The starting design is a helical minibinder of 81 residues that rests its first and third helices against a PF11300 domain protein from Leptospira. All structures here are computed, and each verdict on binding is a prediction drawn from a modelled interface score, not a measurement.

Target sequence: MKNERKKNAILGQRTGFARTEKSFEITNLDNIVTELNRLHQSILTAGKNMVRFAVEAGEILTKKKDELEHGEFIPWVENNLNFKIRTAQRYMKIFEKKTK

Starting binder: SYKEIYRQLVLVHIDGLESEAEATGSPRLKRIFQGFVREIEGKLRGLDSDPSATAADYKRDVNLAMRRYVEALRLIAAAAQ

Here is the predicted structure of the unmutated complex.
């Protein structure tokens, strides 16, 4: 489907002028999505850095899940990432095992 | 433990190959990628059943899975030419 990001990033304003302040929040969300999708593709073909990238992806996913309300994580993964919830859970397990 | 980390990475690559098999419009590529999945799954089941399997054994299976995924990408690229 279409890239929804570009319509949301433009609008922020105060009364009459305040459109630009809203765009900062959208940009932050886009950074996480871009990073997770890049890490996933890198992990699949990585040699020496595969574990490091998988741990990094797992940490980002764990923090994102902790930010979201119950029931929101699975749809967020499916709507934003180029991998499915099962793979997300594997990265989160990898992070858990690295840090225990 | 690195054993479980490597095991999860094998499963990540299986997921990736299954995704490519589902996404391709080529029945030939789909059959090839499903064959890669069966090969990797078979080796993983062997390791999971072996009480003496080590983290190094699982790491070798990760390397196999990664090589199969890279080959899948090469086949997709060749088919697009």
């Amino acid at each position: 489907m279409k890239n929804e990001r570009k319509k949301n990033a433009i609008l922020g304003q105060r009364t009459g002028f305040a459109r630009t302040e809203k765009s900062f929040e959208i940009t932050n969300l886009d950074n996480i999505v871009t990073e997770l999708n890049r890490l996933h593709q890198s992990i699949l073909t990585a040699g020496k850095n595969m574990v490091r990238f998988a741990v990094e992806a797992g940490e980002i996913l764990t923090k994102k899940k902790d930010e979201l309300e119950h029931g929101e994580f699975i749809p967020w993964v499916e709507n934003n990432l180029n991998f499915k919830i099962r793979t997300a859970q594997r990265y989160m397990k990898i992070f858990e095992k690295k840090t225990k | 433990s690195y054993k479980e980390i490597y095991r999860q990475l094998v499963l990540v690559h299986i997921d990736g190959l299954e995704s490519e098999a589902e996404a391709t419009g080529s029945p030939r590529l789909k059959r090839i990628f499903q064959g890669f999945v069966r090969e990797i799954e078979g080796k993983l089941r062997g390791l999971d059943s072996d009480p003496s399997a080590t983290a190094a054994d699982y790491k070798r299976d990760v390397n196999l899975a990664m090589r199969r995924y890279v080959e899948a990408l090469r086949l997709i690229a060749a088919a697009a030419q």

On binder helix 1, Ile5 and Leu9 pack against target Val51 and Ile94, and His13 hydrogen-bonds to the backbone of target Leu44. The binder's acidic Asp15, Glu18 and Glu22 meet a basic patch formed by target Lys84, Arg86 and Arg90. From helix 3, binder Val62, Met66, Tyr69 and Val70 together cover target Leu44, Thr45 and Met50.

Every mutation is made in the best binder so far, called the incumbent, and each mutant is compared with it.

Problem: What follows from changing isoleucine 5 to phenylalanine, leucine 11 to glutamine and aspartate 15 to tyrosine?

Solution: Predicted binding is far weaker, and the mutant cannot be placed reliably. In the incumbent, Asp15 forms salt bridges with target Arg86 and Arg90, Leu11 lies against that same Arg90, and Ile5 meets target Val51 and Ile94. Losing the negative charge while disturbing this packing is a plausible cause.

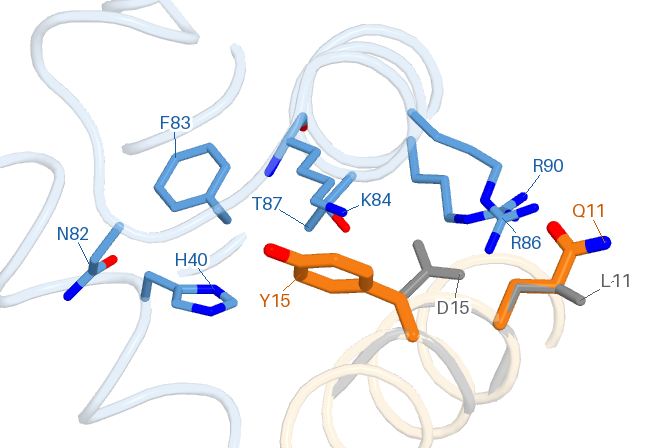
Aspartate 15 to tyrosine and leucine 11 to glutamine, overlaid on the incumbent's pose, with old side chains gray, new ones orange and target residues, including Arg86, Thr87 and Arg90, blue. Here and below, any dashes link polar atoms that lie close in one sampled model; the text goes by what most predictions agree on, which may be fewer bonds.

Problem: How does the binder fare with serine 19 to leucine, glutamate 20 to arginine and phenylalanine 36 to glutamine?

Solution: This mutant is superior by the score and becomes the incumbent, with all three mutations. Leu19, on helix 1, packs against target Lys84, where serine had no lasting contact; leucine can suit the hydrocarbon stem of a lysine. Positions 20 and 36 have no steady target partner before or after, but could act indirectly, so the credit remains unassigned.

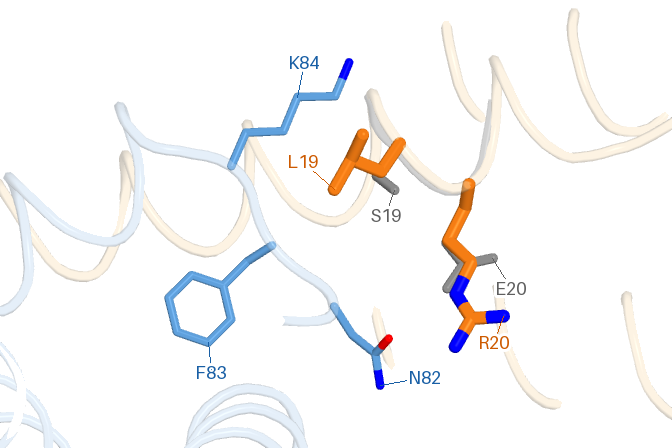
Serine 19 to leucine and glutamate 20 to arginine, with target Asn82, Phe83 and Lys84.

Problem: What is the effect of tyrosine 2 to serine, glutamate 4 to aspartate and methionine 66 to leucine?

Solution: The modelled interaction gets weaker. Ser2 gives up the tyrosine's contact with target Lys98, while binder Tyr6 and Val70 lose target Val51 and Thr45, respectively. Asp4 gains a salt bridge to target Lys97 and Leu66 adds target Ala46, apparently too little to repay the lost packing.

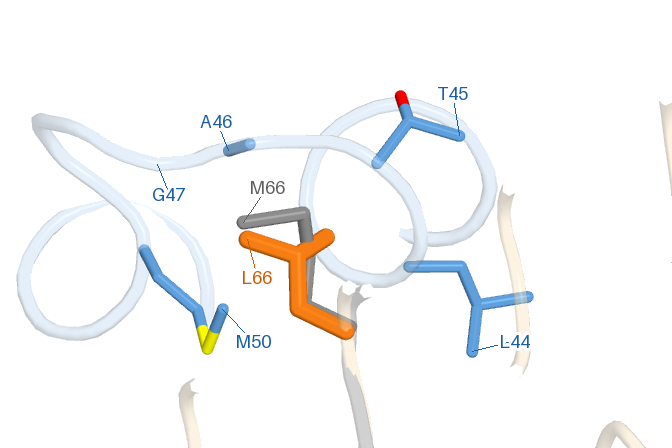
Methionine 66 to leucine, beside target Thr45, Ala46 and Met50.

Problem: Suppose we change leucine 9 to methionine, leucine 11 to tyrosine and valine 62 to methionine. What happens?

Solution: The mutant is predicted to bind much more weakly. Met9 trades target Val51 for Ala54, Met62 picks up that Val51, and Tyr11 stays on target Arg90. Elsewhere, binder Ile5 loses target Ile94 and binder His13 loses target Met50. The longer side chains may be unsettling their neighbours' fit.

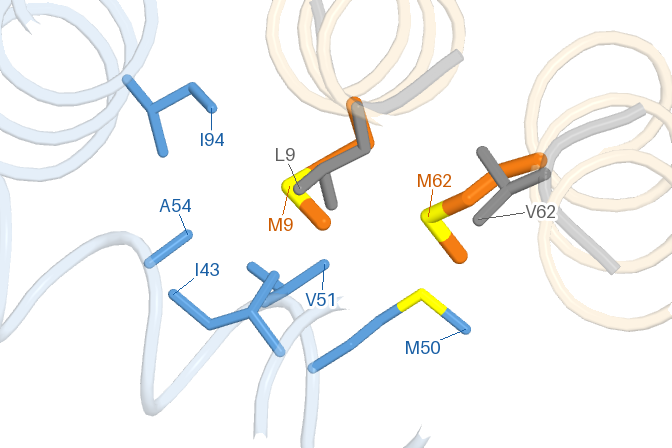
Leucine 9 to methionine and valine 62 to methionine, with target Met50, Val51, Ala54 and Ile94.

Problem: What do leucine 19 to tyrosine and glutamate 22 to glutamine do together?

Solution: Predicted binding is about the same, and the incumbent stays. Both the packing of Leu19 and the salt bridge of Glu22 with target Lys84 disappear, and neither replacement finds a steady partner. This suggests that the far end of helix 1 contributes little through that lysine.

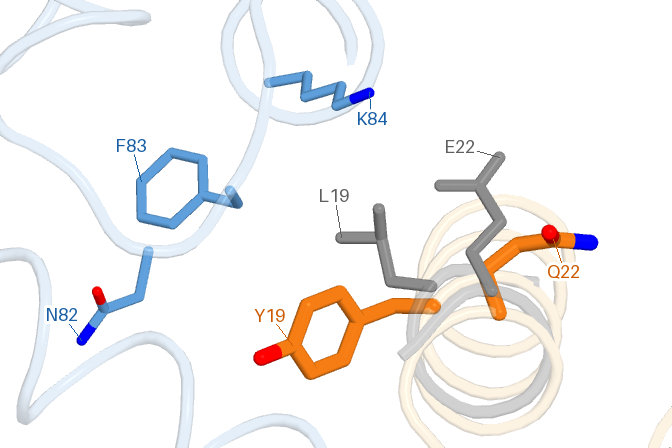
Leucine 19 to tyrosine and glutamate 22 to glutamine, with target Asn82, Phe83 and Lys84.

Problem: How does a mutant carrying serine 1 to tryptophan and aspartate 15 to tryptophan compare?

Solution: It is far inferior by the score, with no trustworthy bound arrangement. Ser1 only grazes target Lys97, whereas Asp15 hydrogen-bonds to target Thr87 and pairs with target Arg90. A bulky neutral ring cannot replace that salt bridge, making position 15 the likelier cause, though it is not tested alone.

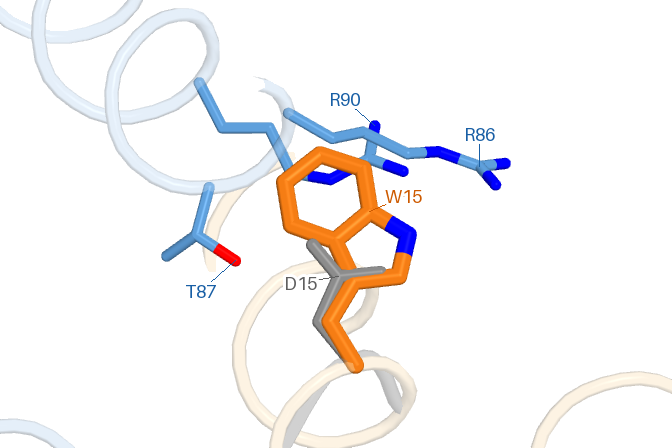
Aspartate 15 to tryptophan, overlaid on the incumbent's pose near target Arg86, Thr87 and Arg90.

Problem: What comes of isoleucine 5 to arginine, histidine 13 to glutamate and methionine 66 to tyrosine?

Solution: The modelled interaction gets much weaker, and the binder's placement becomes uncertain. In the incumbent, Ile5 touches target Val51 and Ile94, His13 target Leu44 and Met50, and Met66 target Thr45 and Met50. Two new charges probably suit these largely nonpolar surroundings poorly, and a rigid tyrosine may fit less readily than flexible methionine.

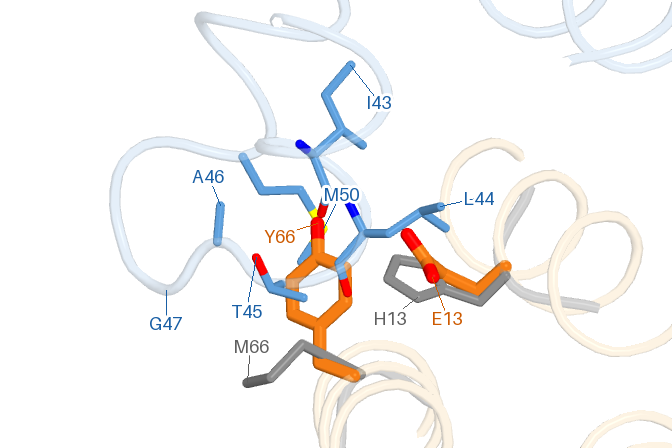
Methionine 66 to tyrosine and histidine 13 to glutamate, overlaid on the incumbent's pose near target Leu44, Thr45 and Met50.

Problem: Where do leucine 9 to tyrosine, leucine 11 to glutamine and tyrosine 69 to methionine lead?

Solution: They give far weaker predicted binding and no dependable pose. Leu9 normally sits among target Met50, Val51 and Ile94, where a larger ring with a polar tip may be hard to accommodate. The other mutations could also disturb the packing of Leu11 on target Arg90 and of Tyr69 on target Leu44 and Thr45.

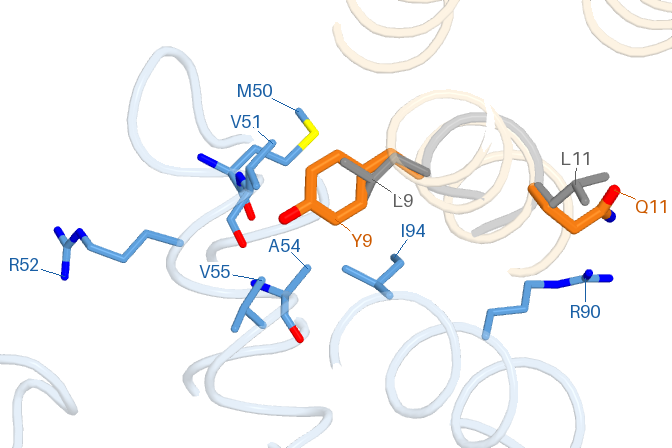
Leucine 9 to tyrosine and leucine 11 to glutamine, overlaid on the incumbent's pose with target Met50, Val51, Arg90 and Ile94.

Problem: What results from glutamate 22 to lysine with valine 62 to phenylalanine?

Solution: By the score, this mutant is far inferior, and no convincing complex emerges. Lysine reverses the charge that paired with target Lys84, while phenylalanine adds bulk where Val62 meets target Met50. Neutralizing Glu22 was tolerated earlier, so repulsion or crowding seems likelier than simple loss of the salt bridge.

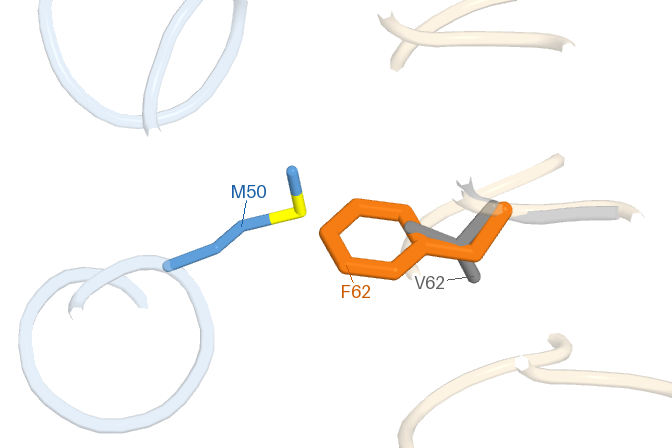
Valine 62 to phenylalanine, overlaid on the incumbent's pose beside target Met50.

Problem: How does the design respond to methionine 66 to arginine and alanine 72 to valine?

Solution: It is predicted to bind much more tightly, and both helix 3 mutations pass into the new incumbent. Arg66 keeps methionine's contacts with target Thr45 and Met50 and adds the target loop residues Ala46 and Gly47. Binder Tyr2 also gains target Val51. Position 72 has no steady contact either way, so arginine's reach is the likelier explanation, although it is not isolated. Its contacts are packing, with no salt bridge.

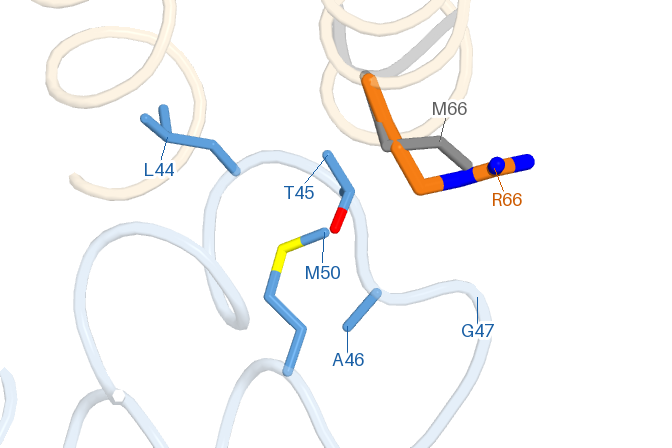
Methionine 66 to arginine, with target Thr45, Ala46, Gly47 and Met50.

Problem: What happens with tyrosine 2 to tryptophan and histidine 13 to alanine?

Solution: Predicted binding is weaker. Trp2 keeps the same partners, target Val51 and Lys98, but Ala13 loses the backbone hydrogen bond and scarcely reaches target Leu44. Binder Ile5 also leaves target Ile94 and Lys97, and binder Arg66 swaps target Thr45 for Leu44. New contacts from binder Tyr6 and Lys59 to target Met50 seem insufficient compensation.

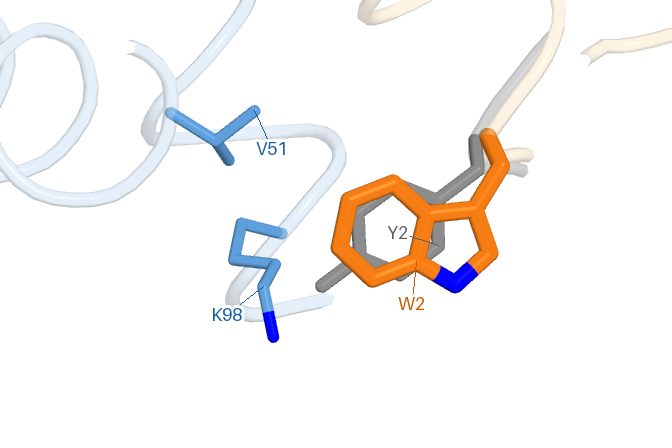
Tyrosine 2 to tryptophan, with target Val51 and Lys98.

Problem: What is the outcome of arginine 66 to asparagine and glutamate 71 to glutamine?

Solution: The modelled interaction gets far weaker. Asn66 hydrogen-bonds to the backbone of target Ile43 and Leu44 and keeps target Met50, but gives up target Thr45, Ala46 and Gly47. Binder His13 loses its own backbone bond, while position 71 remains without a steady contact. The new hydrogen bonds apparently cannot replace what is lost.

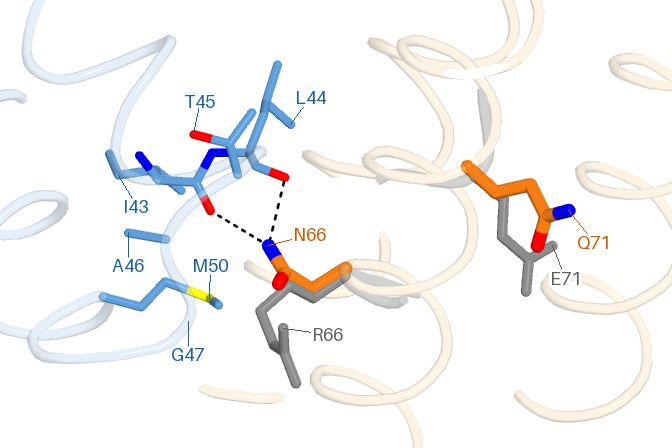
Arginine 66 to asparagine and glutamate 71 to glutamine, with target Ile43 through Gly47 and Met50.

Problem: How do leucine 9 to methionine and arginine 66 to proline affect the design?

Solution: It is predicted to bind far more weakly, and the pose shifts. Pro66 touches only target Ile43 in place of arginine's partners, binder Met9 and Ile5 both lack contact with target Ile94, and binder His13 loses its backbone bond. Binder Tyr2 exchanges packing on target Val51 for a hydrogen bond to target Lys98. Proline, having no backbone amide hydrogen, may distort helix 3.

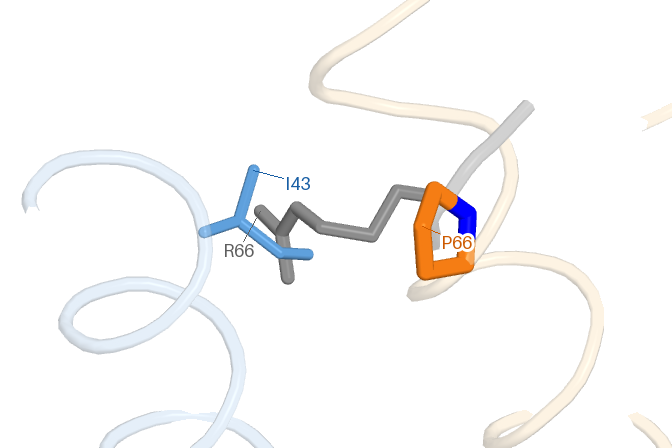
Arginine 66 to proline near target Ile43, with the old binder overlaid on the new pose.

Problem: What follows from glutamate 4 to histidine, leucine 19 to glycine and leucine 73 to methionine?

Solution: The mutant is roughly level by the score and is not adopted. His4 keeps target Lys97 and adds target Lys93, Met73 only brushes the target, as leucine did, and binder His13 gains a bond to the backbone of target Ile43. Gly19 loses target Lys84. These changes may cancel, or may each matter little.

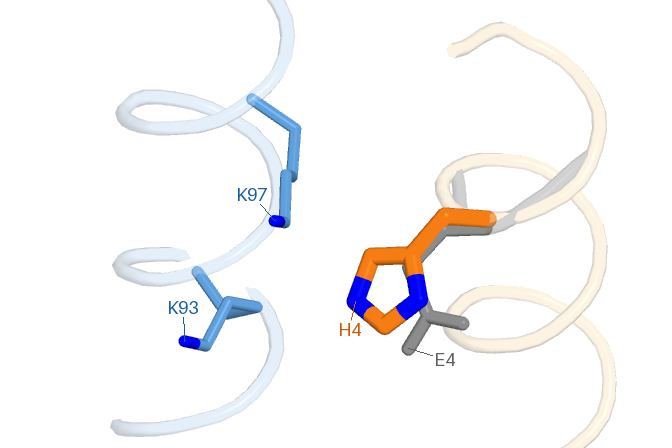
Glutamate 4 to histidine, with target Lys93 and Lys97.

Problem: How does the combination of glutamate 4 to glutamine, arginine 20 to leucine and arginine 66 to threonine fare?

Solution: Predicted binding is much weaker, and the mutant has no reliable placement. In the incumbent, Glu4 rests on target Lys97 and Arg20 just skims target Gln41. Suspicion falls mainly on position 66, where short, branched threonine is unlikely to cover the target loop as arginine does.

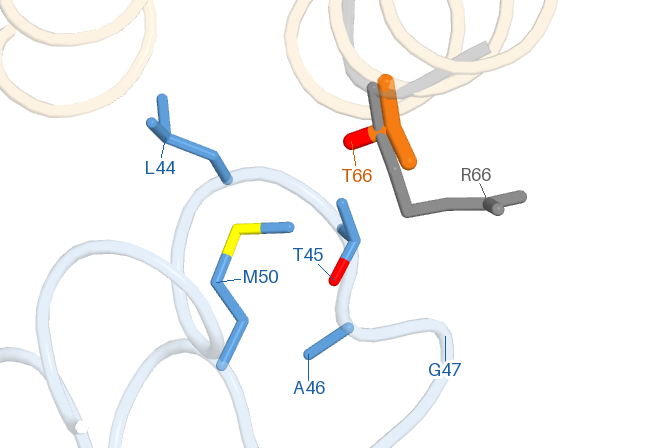
Arginine 66 to threonine, overlaid on the incumbent's pose with target Thr45, Ala46, Gly47 and Met50.

Problem: What do glutamine 8 to aspartate, valine 12 to leucine and leucine 19 to threonine produce?

Solution: The result is far inferior by the score. Asp8 keeps target Ile94 and trades packing on target Lys93 for a salt bridge with target Lys97. Leu12 adds target Leu44 to valine's partners, Thr19 hardly reaches target Lys84, and binder Tyr69 loses target Thr45. Leu12 may crowd the interface, but the contacts do not clearly explain so large a drop.

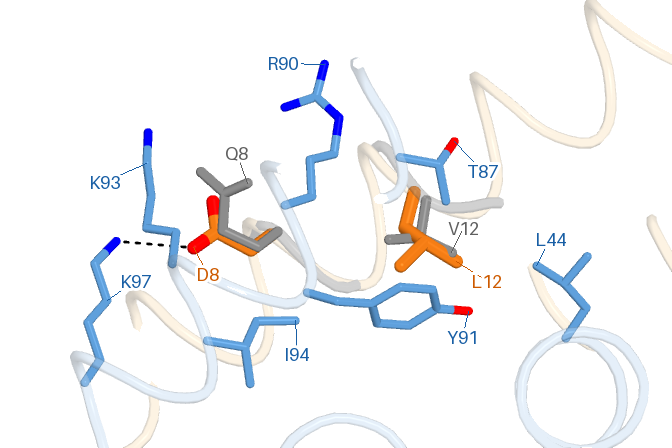
Valine 12 to leucine and glutamine 8 to aspartate, with target Leu44, Thr87, Tyr91, Ile94 and Lys97.

The best design overall carries serine 19 to leucine, glutamate 20 to arginine, phenylalanine 36 to glutamine, methionine 66 to arginine and alanine 72 to valine. Its interface is modelled with confidence, and its predicted binding is far stronger than the starting design's.

Final binder: SYKEIYRQLVLVHIDGLELRAEATGSPRLKRIFQGQVREIEGKLRGLDSDPSATAADYKRDVNLARRRYVEVLRLIAAAAQ

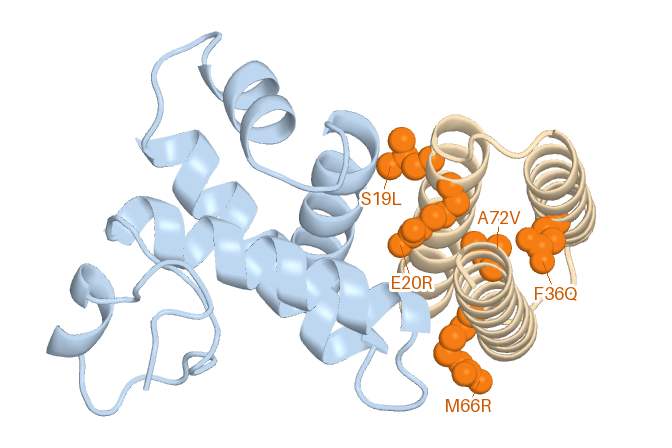
The whole final complex, with the target pale blue, the binder pale orange and side chains that differ from the start as orange spheres.

Because the mutations come in groups, the preferences at single positions are inferences. On binder helix 1, the predictions favor compact aliphatic side chains: Ile5 and Leu9 against target Val51 and Ile94, Leu11 along target Arg90, and Val12 against target Thr87, Arg90 and Tyr91. They also favor two polar anchors, His13 for the backbone of target Leu44 and acidic Asp15 for target Thr87 and Arg90. Contacts with target Lys84 appear dispensable.

On helix 3, they favor small Val62 at target Met50, aromatic Tyr69 at target Leu44 and Thr45, and especially long, flexible Arg66 across the target loop. They disfavor mutants that shorten position 66 or put proline there, remove either polar anchor, or bring large rings or charges into the packed positions 5, 9 and 62.